A tryptophan on a β-strand was the most distinctive residue of this site, with two phenylalanines in nearby loops. The target was a CarD-like/TRCF RNAP-interacting domain-containing protein from a Chloroflexota bacterium, and the binder was a 63-residue miniprotein. All structures and outcomes here were computed, so they are predictions of binding and not measurements.

Target sequence, possibly one domain of the full protein: MQFKIGEQVVHPVFGVGTVKTYTEQQFAGDQARYYYEVATSGPTVWVPINAQGSTVLRRISSKATLDECRSVLTSKPLTLDKNRQMRQLELATRLKDGSLTARCEIVRDLTAESRRKPLGANDGLLLKKVTKVLSEEWAAAEGVTTTRAVHEIEDLLQAGRRDVEKNGARTAGWSA

Starting binder: SLFDIVEEALENGFEVKVIFGPDGETVVKVRVKGMVIIFEQDEDDDEIKFRIVWTDDDDDDDN

That tryptophan was the target's W46. In the starting model, the binder's first strand ran alongside it, with V16, V18 and F20 hydrogen bonding through their backbones to target T44 and W46. The binder's first helix lay against target V13, F14, G42 and P43 and formed salt bridges with target K129. Each variant was built on the template, meaning the best design up to that point, and compared with it.

## Variant 1: position 3

The substitution F to Y at position 3 was predicted to be neutral. Both rings rested on target V13 and F14 from the binder's first helix. Tyrosine adds only a hydroxyl, which apparently neither disturbed that packing nor found a useful partner. The starting design remained the template.

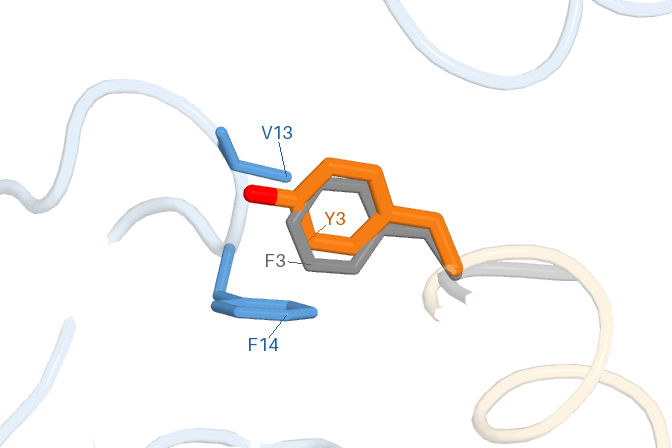
F to Y at position 3 beside target V13 and F14, with the old side chain in gray, the new one in orange and target residues in blue. Only one of the repeated predictions is pictured each time, with dashes for its possible hydrogen bonds; some don't hold up in repeat predictions, and the text doesn't count them.

## Variant 2: positions 10, 19, 20 and 63

With L to N at position 10, I to L at 19, F to I at 20 and N to W at 63, the modelled interaction got weaker. Binder F20 had reached target H11, F14 and V45, whereas the shorter isoleucine kept only V45 and the backbone bond to W46. Binder V6 also lost target F14. The new residues at 10 and 19 kept the old contacts, and position 63 still had no stable partner. Thinner packing around target F14 was a plausible cause, though no substitution was tested alone. The template was unchanged.

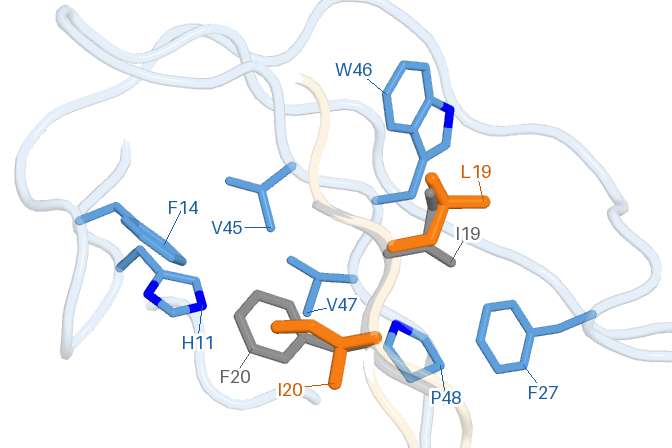
F to I at position 20 and I to L at 19, with target H11, F14, F27, V45 and W46.

## Variant 3: position 23

Changing D to H at position 23 was predicted to be beneficial. The aspartate, in the loop after the binder's first strand, had sat close to another negative charge, target D30. Histidine hydrogen bonded to D30 instead. Binder E25 also no longer sat near D30, and binder P22 gained target F27, although binder V6 lost target F14. The gain belonged to this single substitution and probably reflected relief of charge repulsion. This variant became the template.

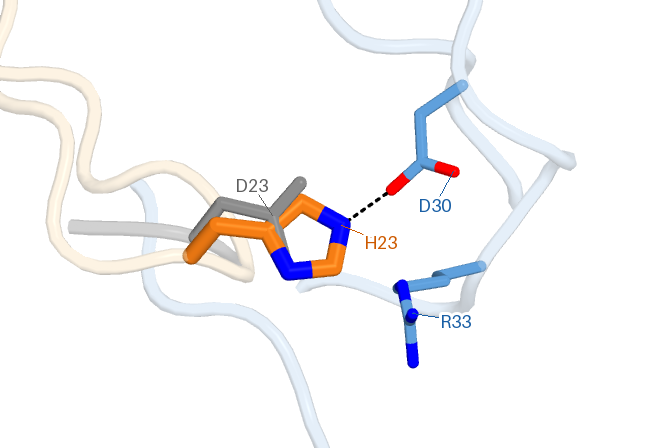
D to H at position 23, with target D30 and R33.

## Variant 4: position 60

The modelled interaction was essentially unchanged by D to E at position 60. Neither residue, in the binder's acidic tail, made a lasting contact with the target, so a slightly longer side chain of the same charge had little to alter. The substitution was not kept.

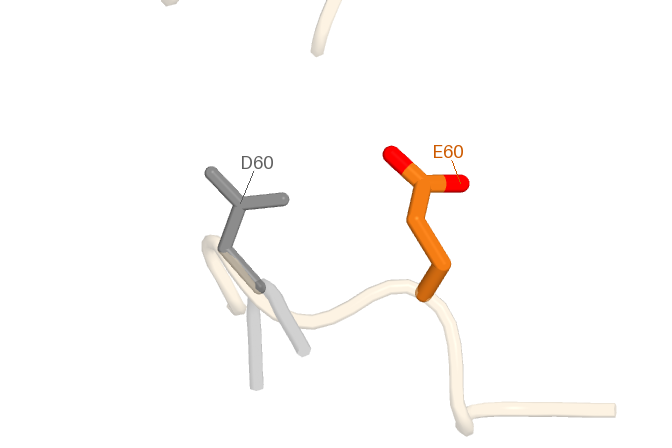
D to E at position 60, with the old binder laid onto the new pose and no target residue close enough to draw.

## Variant 5: positions 3, 7, 54 and 63

A variant carrying F to Y at position 3, E to D at 7, W to P at 54 and N to L at 63 outperformed the template in silico. At the end of the binder's tail, N63 had only grazed target Q25 and W46. Leucine settled against target Q25, Y35 and W46 and made a backbone hydrogen bond with Q26, as might suit a nonpolar side chain among aromatic rings. In the helix, D7 formed a salt bridge with target K129, which E7 had not maintained in the template.

Binder Y3 kept the old packing and had been neutral alone, while position 54, in the fourth strand, had no steady target contact either way. The new contacts at 7 and 63 were the likeliest contributors, but could not be separated. All four substitutions were carried forward.

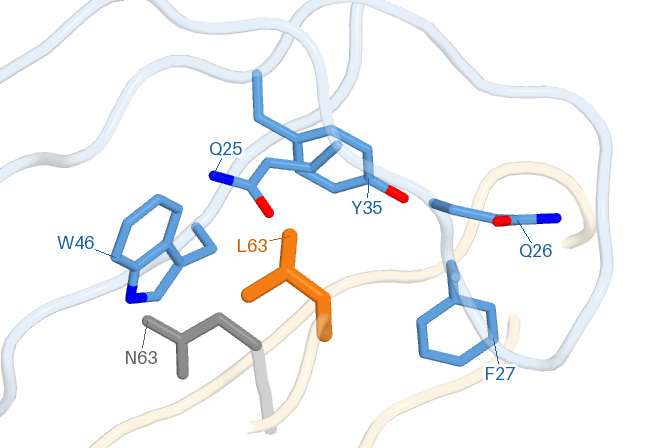
N to L at position 63, with target Q25, Q26, F27, Y35 and W46.

## Variant 6: positions 2, 15 and 25

After L to I at position 2, E to K at 15 and E to Q at 25, the modelled interaction got stronger. Binder positions 2 and 15 had no stable target contacts before or after, and position 25, in the second strand, lay on target F27 in both forms. The contacts therefore did not explain the gain, although making the binder less acidic may have helped. All three substitutions entered the template.

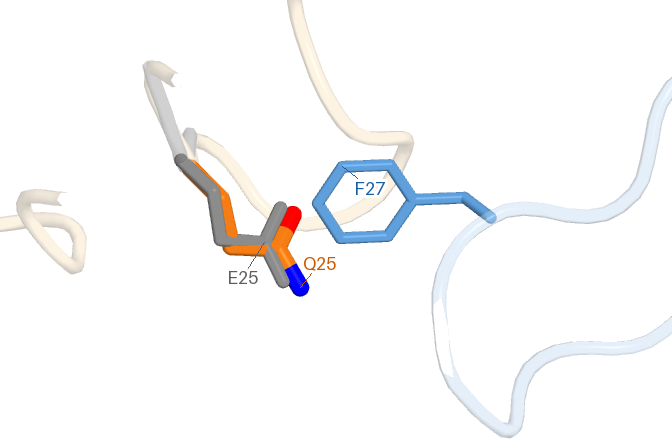
E to Q at binder position 25, with target F27.

## Variant 7: positions 3, 23 and 60

Together, Y to I at position 3, H to N at 23 and D to I at 60 were predicted to be strongly deleterious. Binder I3 still touched target V13 and F14. In this template, binder H23 only brushed target D30 and R33, and D60 only brushed E37 and W46. Of those faint contacts, only the one with D30 survived. More conspicuously, binder P22, Q25 and V27 all came off target F27, suggesting that this side of the interface had loosened. None of the substitutions was kept.

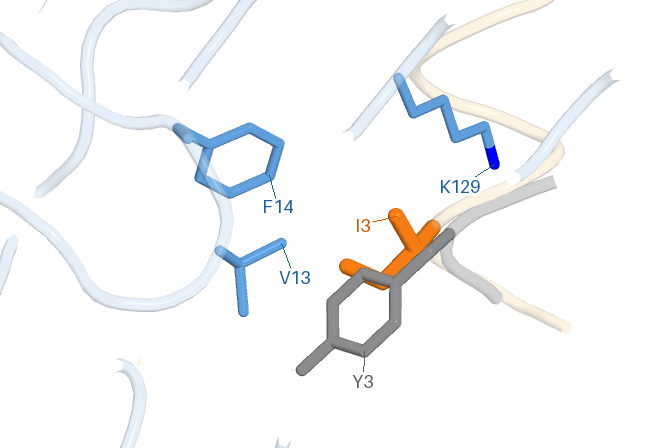
Y to I at position 3, with target V13, F14 and K129.

## Variant 8: positions 3, 6 and 10

The combination of Y to A at position 3, V to L at 6 and L to K at 10 underperformed by a wide margin in silico. All three lay in the binder's first helix. Alanine was too short to reach target V13 and F14, and L6 kept F14 but lost P43. Binder L10 had covered target G42, whereas lysine sat near the like-charged target K132. Elsewhere, binder V18 gained target V45 and L63 lost target F27. Lost nonpolar packing and added repulsion probably both mattered. The template stood.

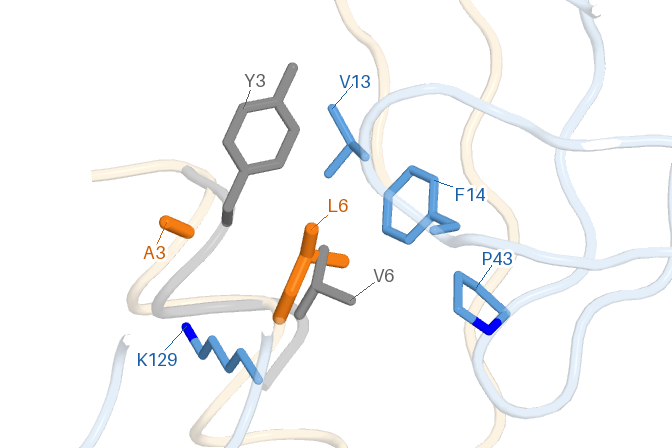
V to L at position 6 and Y to A at 3, with target V13, F14, P43 and K129.

## Variant 9: positions 18, 19 and 20

The modelled interaction became much weaker with V to I at position 18, I to L at 19 and F to N at 20. The strand kept its backbone bonds, and binder I18 and L19 even added target V45 and Y35, respectively. Binder N20, however, traded the ring's packing on target H11, F14 and V45 for a hydrogen bond to H11. Binder P22 shifted from target F27 and D30 toward P48, and L63 also left F27. A small polar group was probably a poor replacement for a ring in this largely nonpolar spot. The variant was set aside.

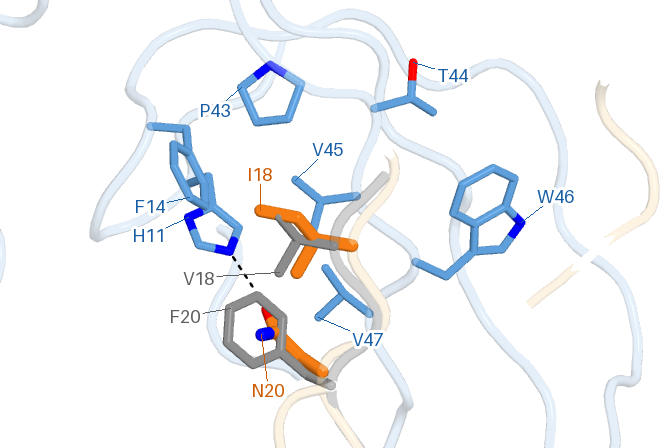
V to I at position 18 and F to N at 20, with target H11, F14, P43, T44, V45 and W46.

## Variant 10: positions 6, 22 and 63

Substituting V to I at position 6, P to A at 22 and L to R at 63 was predicted to be deleterious. Binder I6 kept target F14 but lost P43. Proline 22 had lain against target F27, D30 and R33, while alanine touched R33 and P48. Arginine held none of the tail leucine's contacts with target Q25, F27, Y35 and W46, and binder Q25 and V27 also left F27. Gains elsewhere, including a hydrogen bond from binder H23 to target D30, apparently could not offset the uncovered aromatic surface. The template was retained.

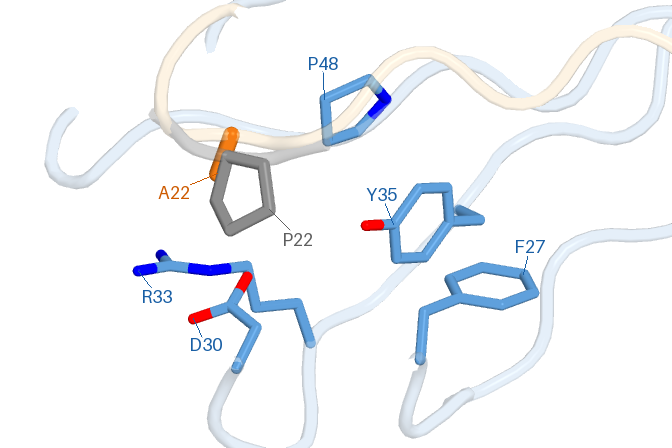
P to A at position 22, with target F27, D30, R33, Y35 and P48.

## Variant 11: positions 3, 20 and 25

With Y to W at position 3, F to M at 20 and Q to M at 25, the design fell far below the template in silico. Binder W3 kept the same partners as tyrosine. Binder M20 reached target V45 and V47 but gave up H11 and F14, suggesting that a flexible chain could not stand in for the flat ring. Binder M25 and V27 lost target F27, and L63 lost target Q25 and Y35. With losses in several places, no single cause could be assigned. Nothing was carried forward.

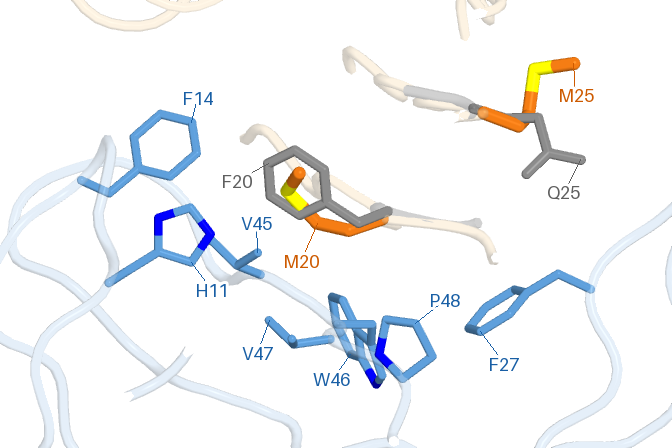
F to M at position 20 and Q to M at 25, with target H11, F14, F27, V45 and W46.

## Variant 12: positions 10, 18 and 63

A large deleterious effect was predicted for L to M at position 10, V to T at 18 and L to N at 63. The complex could not be modelled reliably, so the new contacts were unknown. In the template, binder L10 covered target G42, V18 sat on target F14 and P43, and L63 lay among the aromatics around target W46. Making the latter two positions polar may have undermined both patches at once. The template did not change.

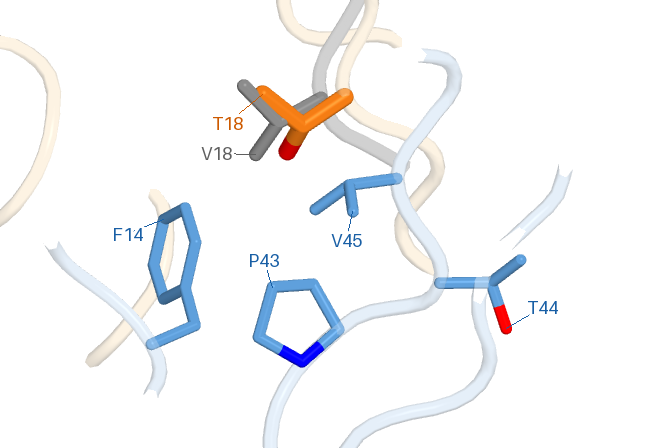
V to T at position 18, with target F14, P43, T44 and V45.

## Variant 13: positions 20, 22 and 63

The variant with F to M at position 20, P to A at 22 and L to R at 63 underperformed in silico. Binder M20 kept target V45 and the backbone bond to W46 but again missed H11 and F14. Binder A22 exchanged target F27 and D30 for P48, R63 only skimmed F27, and binder Q25 and V27 lost it. Although binder H23 gained a hydrogen bond to target R33, the pattern resembled variant 10, which shared two of these substitutions. This variant was also dropped.

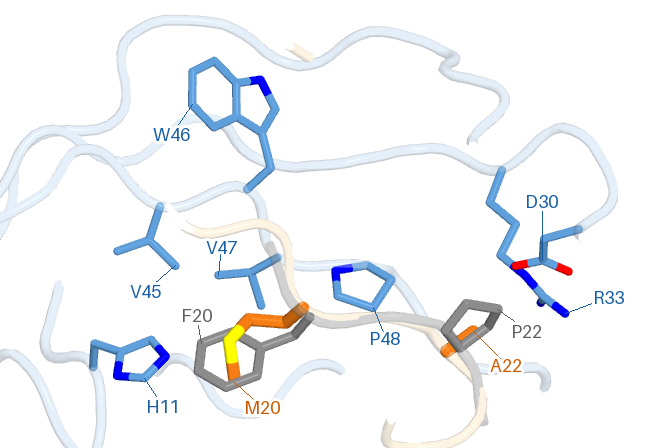
F to M at position 20 and P to A at 22, with target H11, D30, R33, V45, W46 and P48.

## Variant 14: positions 3, 6, 7 and 10

Y to I at position 3, V to F at 6, D to E at 7 and L to F at 10 made the modelled interaction far weaker. Binder I3 lost target V13, while F6, E7 and F10 kept their predecessors' partners, including the salt bridge to target K129. On the neighbouring strand, binder V16 lost both its packing on target P43 and its backbone bond to T44. The two bulky rings may have crowded the space between helix and target and prised that end of the strand away. The template was kept.

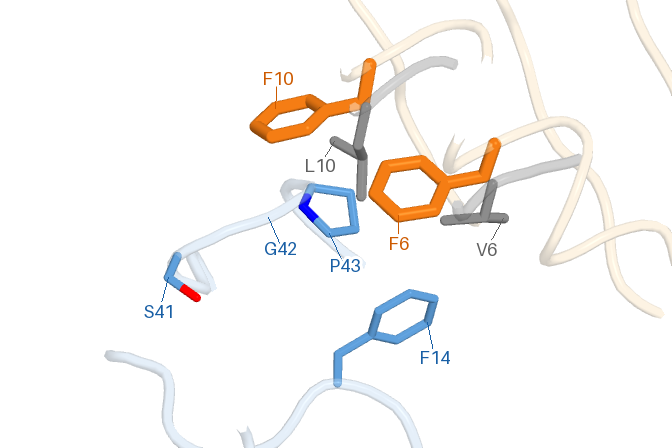
V to F at position 6 and L to F at 10, with target F14, S41, G42 and P43.

## Variant 15: positions 17, 20 and 22

The set K to F at position 17, F to Y at 20 and P to K at 22 was predicted to be highly deleterious. Binder K17 had lain along target W46, whereas phenylalanine touched T44 instead. Binder Y20 kept target H11 and V45 and reached P48, but lost F14, perhaps because its hydroxyl repositioned the ring. Binder K22 replaced proline's packing with a backbone hydrogen bond to target D30, and binder Q25 and V27 again left target F27. All three target rings thus lost partners, which may explain the drop. The substitutions were discarded.

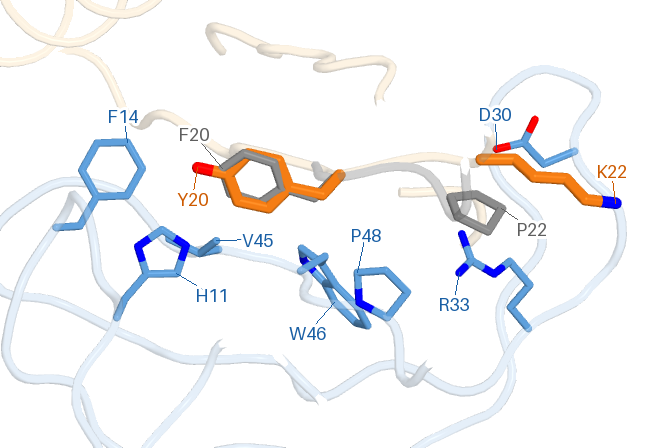
F to Y at position 20 and P to K at 22, with target H11, F14, D30, R33, V45 and P48.

## Variant 16: positions 17, 19 and 20

Combining K to Y at position 17, I to T at 19 and F to M at 20 underperformed severely in silico. No trustworthy binding pose emerged. In the template, these first-strand residues covered target W46, F27 and the patch formed by H11, F14 and V45. Threonine offered less nonpolar surface than isoleucine, and methionine had missed H11 and F14 in earlier variants, so the strand may have lost support on both faces. The template stayed in place.

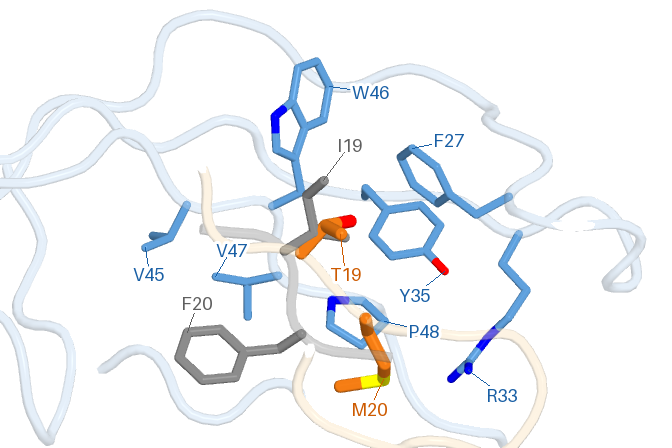
F to M at position 20 and I to T at 19, with target F27, Y35, V45, W46 and V47.

## The resulting design

The best design overall was variant 6, which also carried the substitutions from variants 3 and 5. Its predicted binding was far stronger than that of the starting design, and its interface was modelled with confidence.

Final binder: SIYDIVDEALENGFKVKVIFGPHGQTVVKVRVKGMVIIFEQDEDDDEIKFRIVPTDDDDDDDL

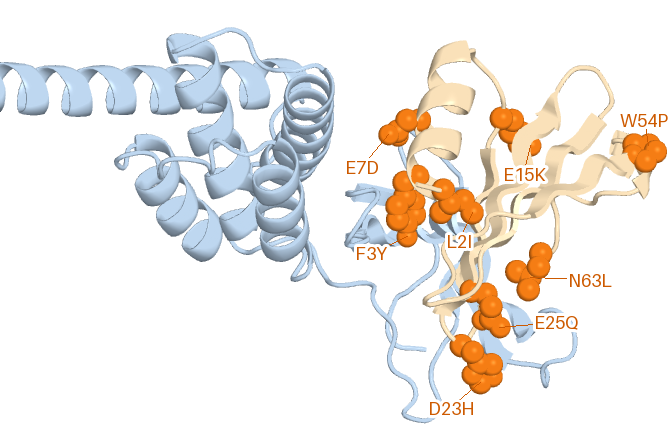
The whole final complex, with the target in pale blue, the binder in pale orange and side chains that differ from the start as orange spheres.

## What this target wants from a binder

The predictions favored a binder strand paired with target T44 and W46 through the backbones of V16, V18 and F20. On one face, small nonpolar valines at 16 and 18 met target P43, and phenylalanine at 20 spanned target H11, F14 and V45. On the other, K17 and I19 covered target W46. Every replacement at 20 that gave a reliable pose lost target F14, though each came with other substitutions.

In the binder's helix, the models favored phenylalanine or tyrosine at 3, a compact valine at 6, an acidic residue at 7 for target K129, and leucine at 10. Around target F27, they favored proline at 22, supported by binder Q25 and V27, and a leucine at 63 that also reached target Y35 and W46. Histidine in place of aspartate at 23 was the only predicted gain traced to a single substitution.

The predictions argued against negative charge facing target D30 and, less directly, against lysine at binder position 10, bulky rings at 6 and 10 together, polar residues at 18, 19, 20 or 63, and changes that uncovered target F14 or F27.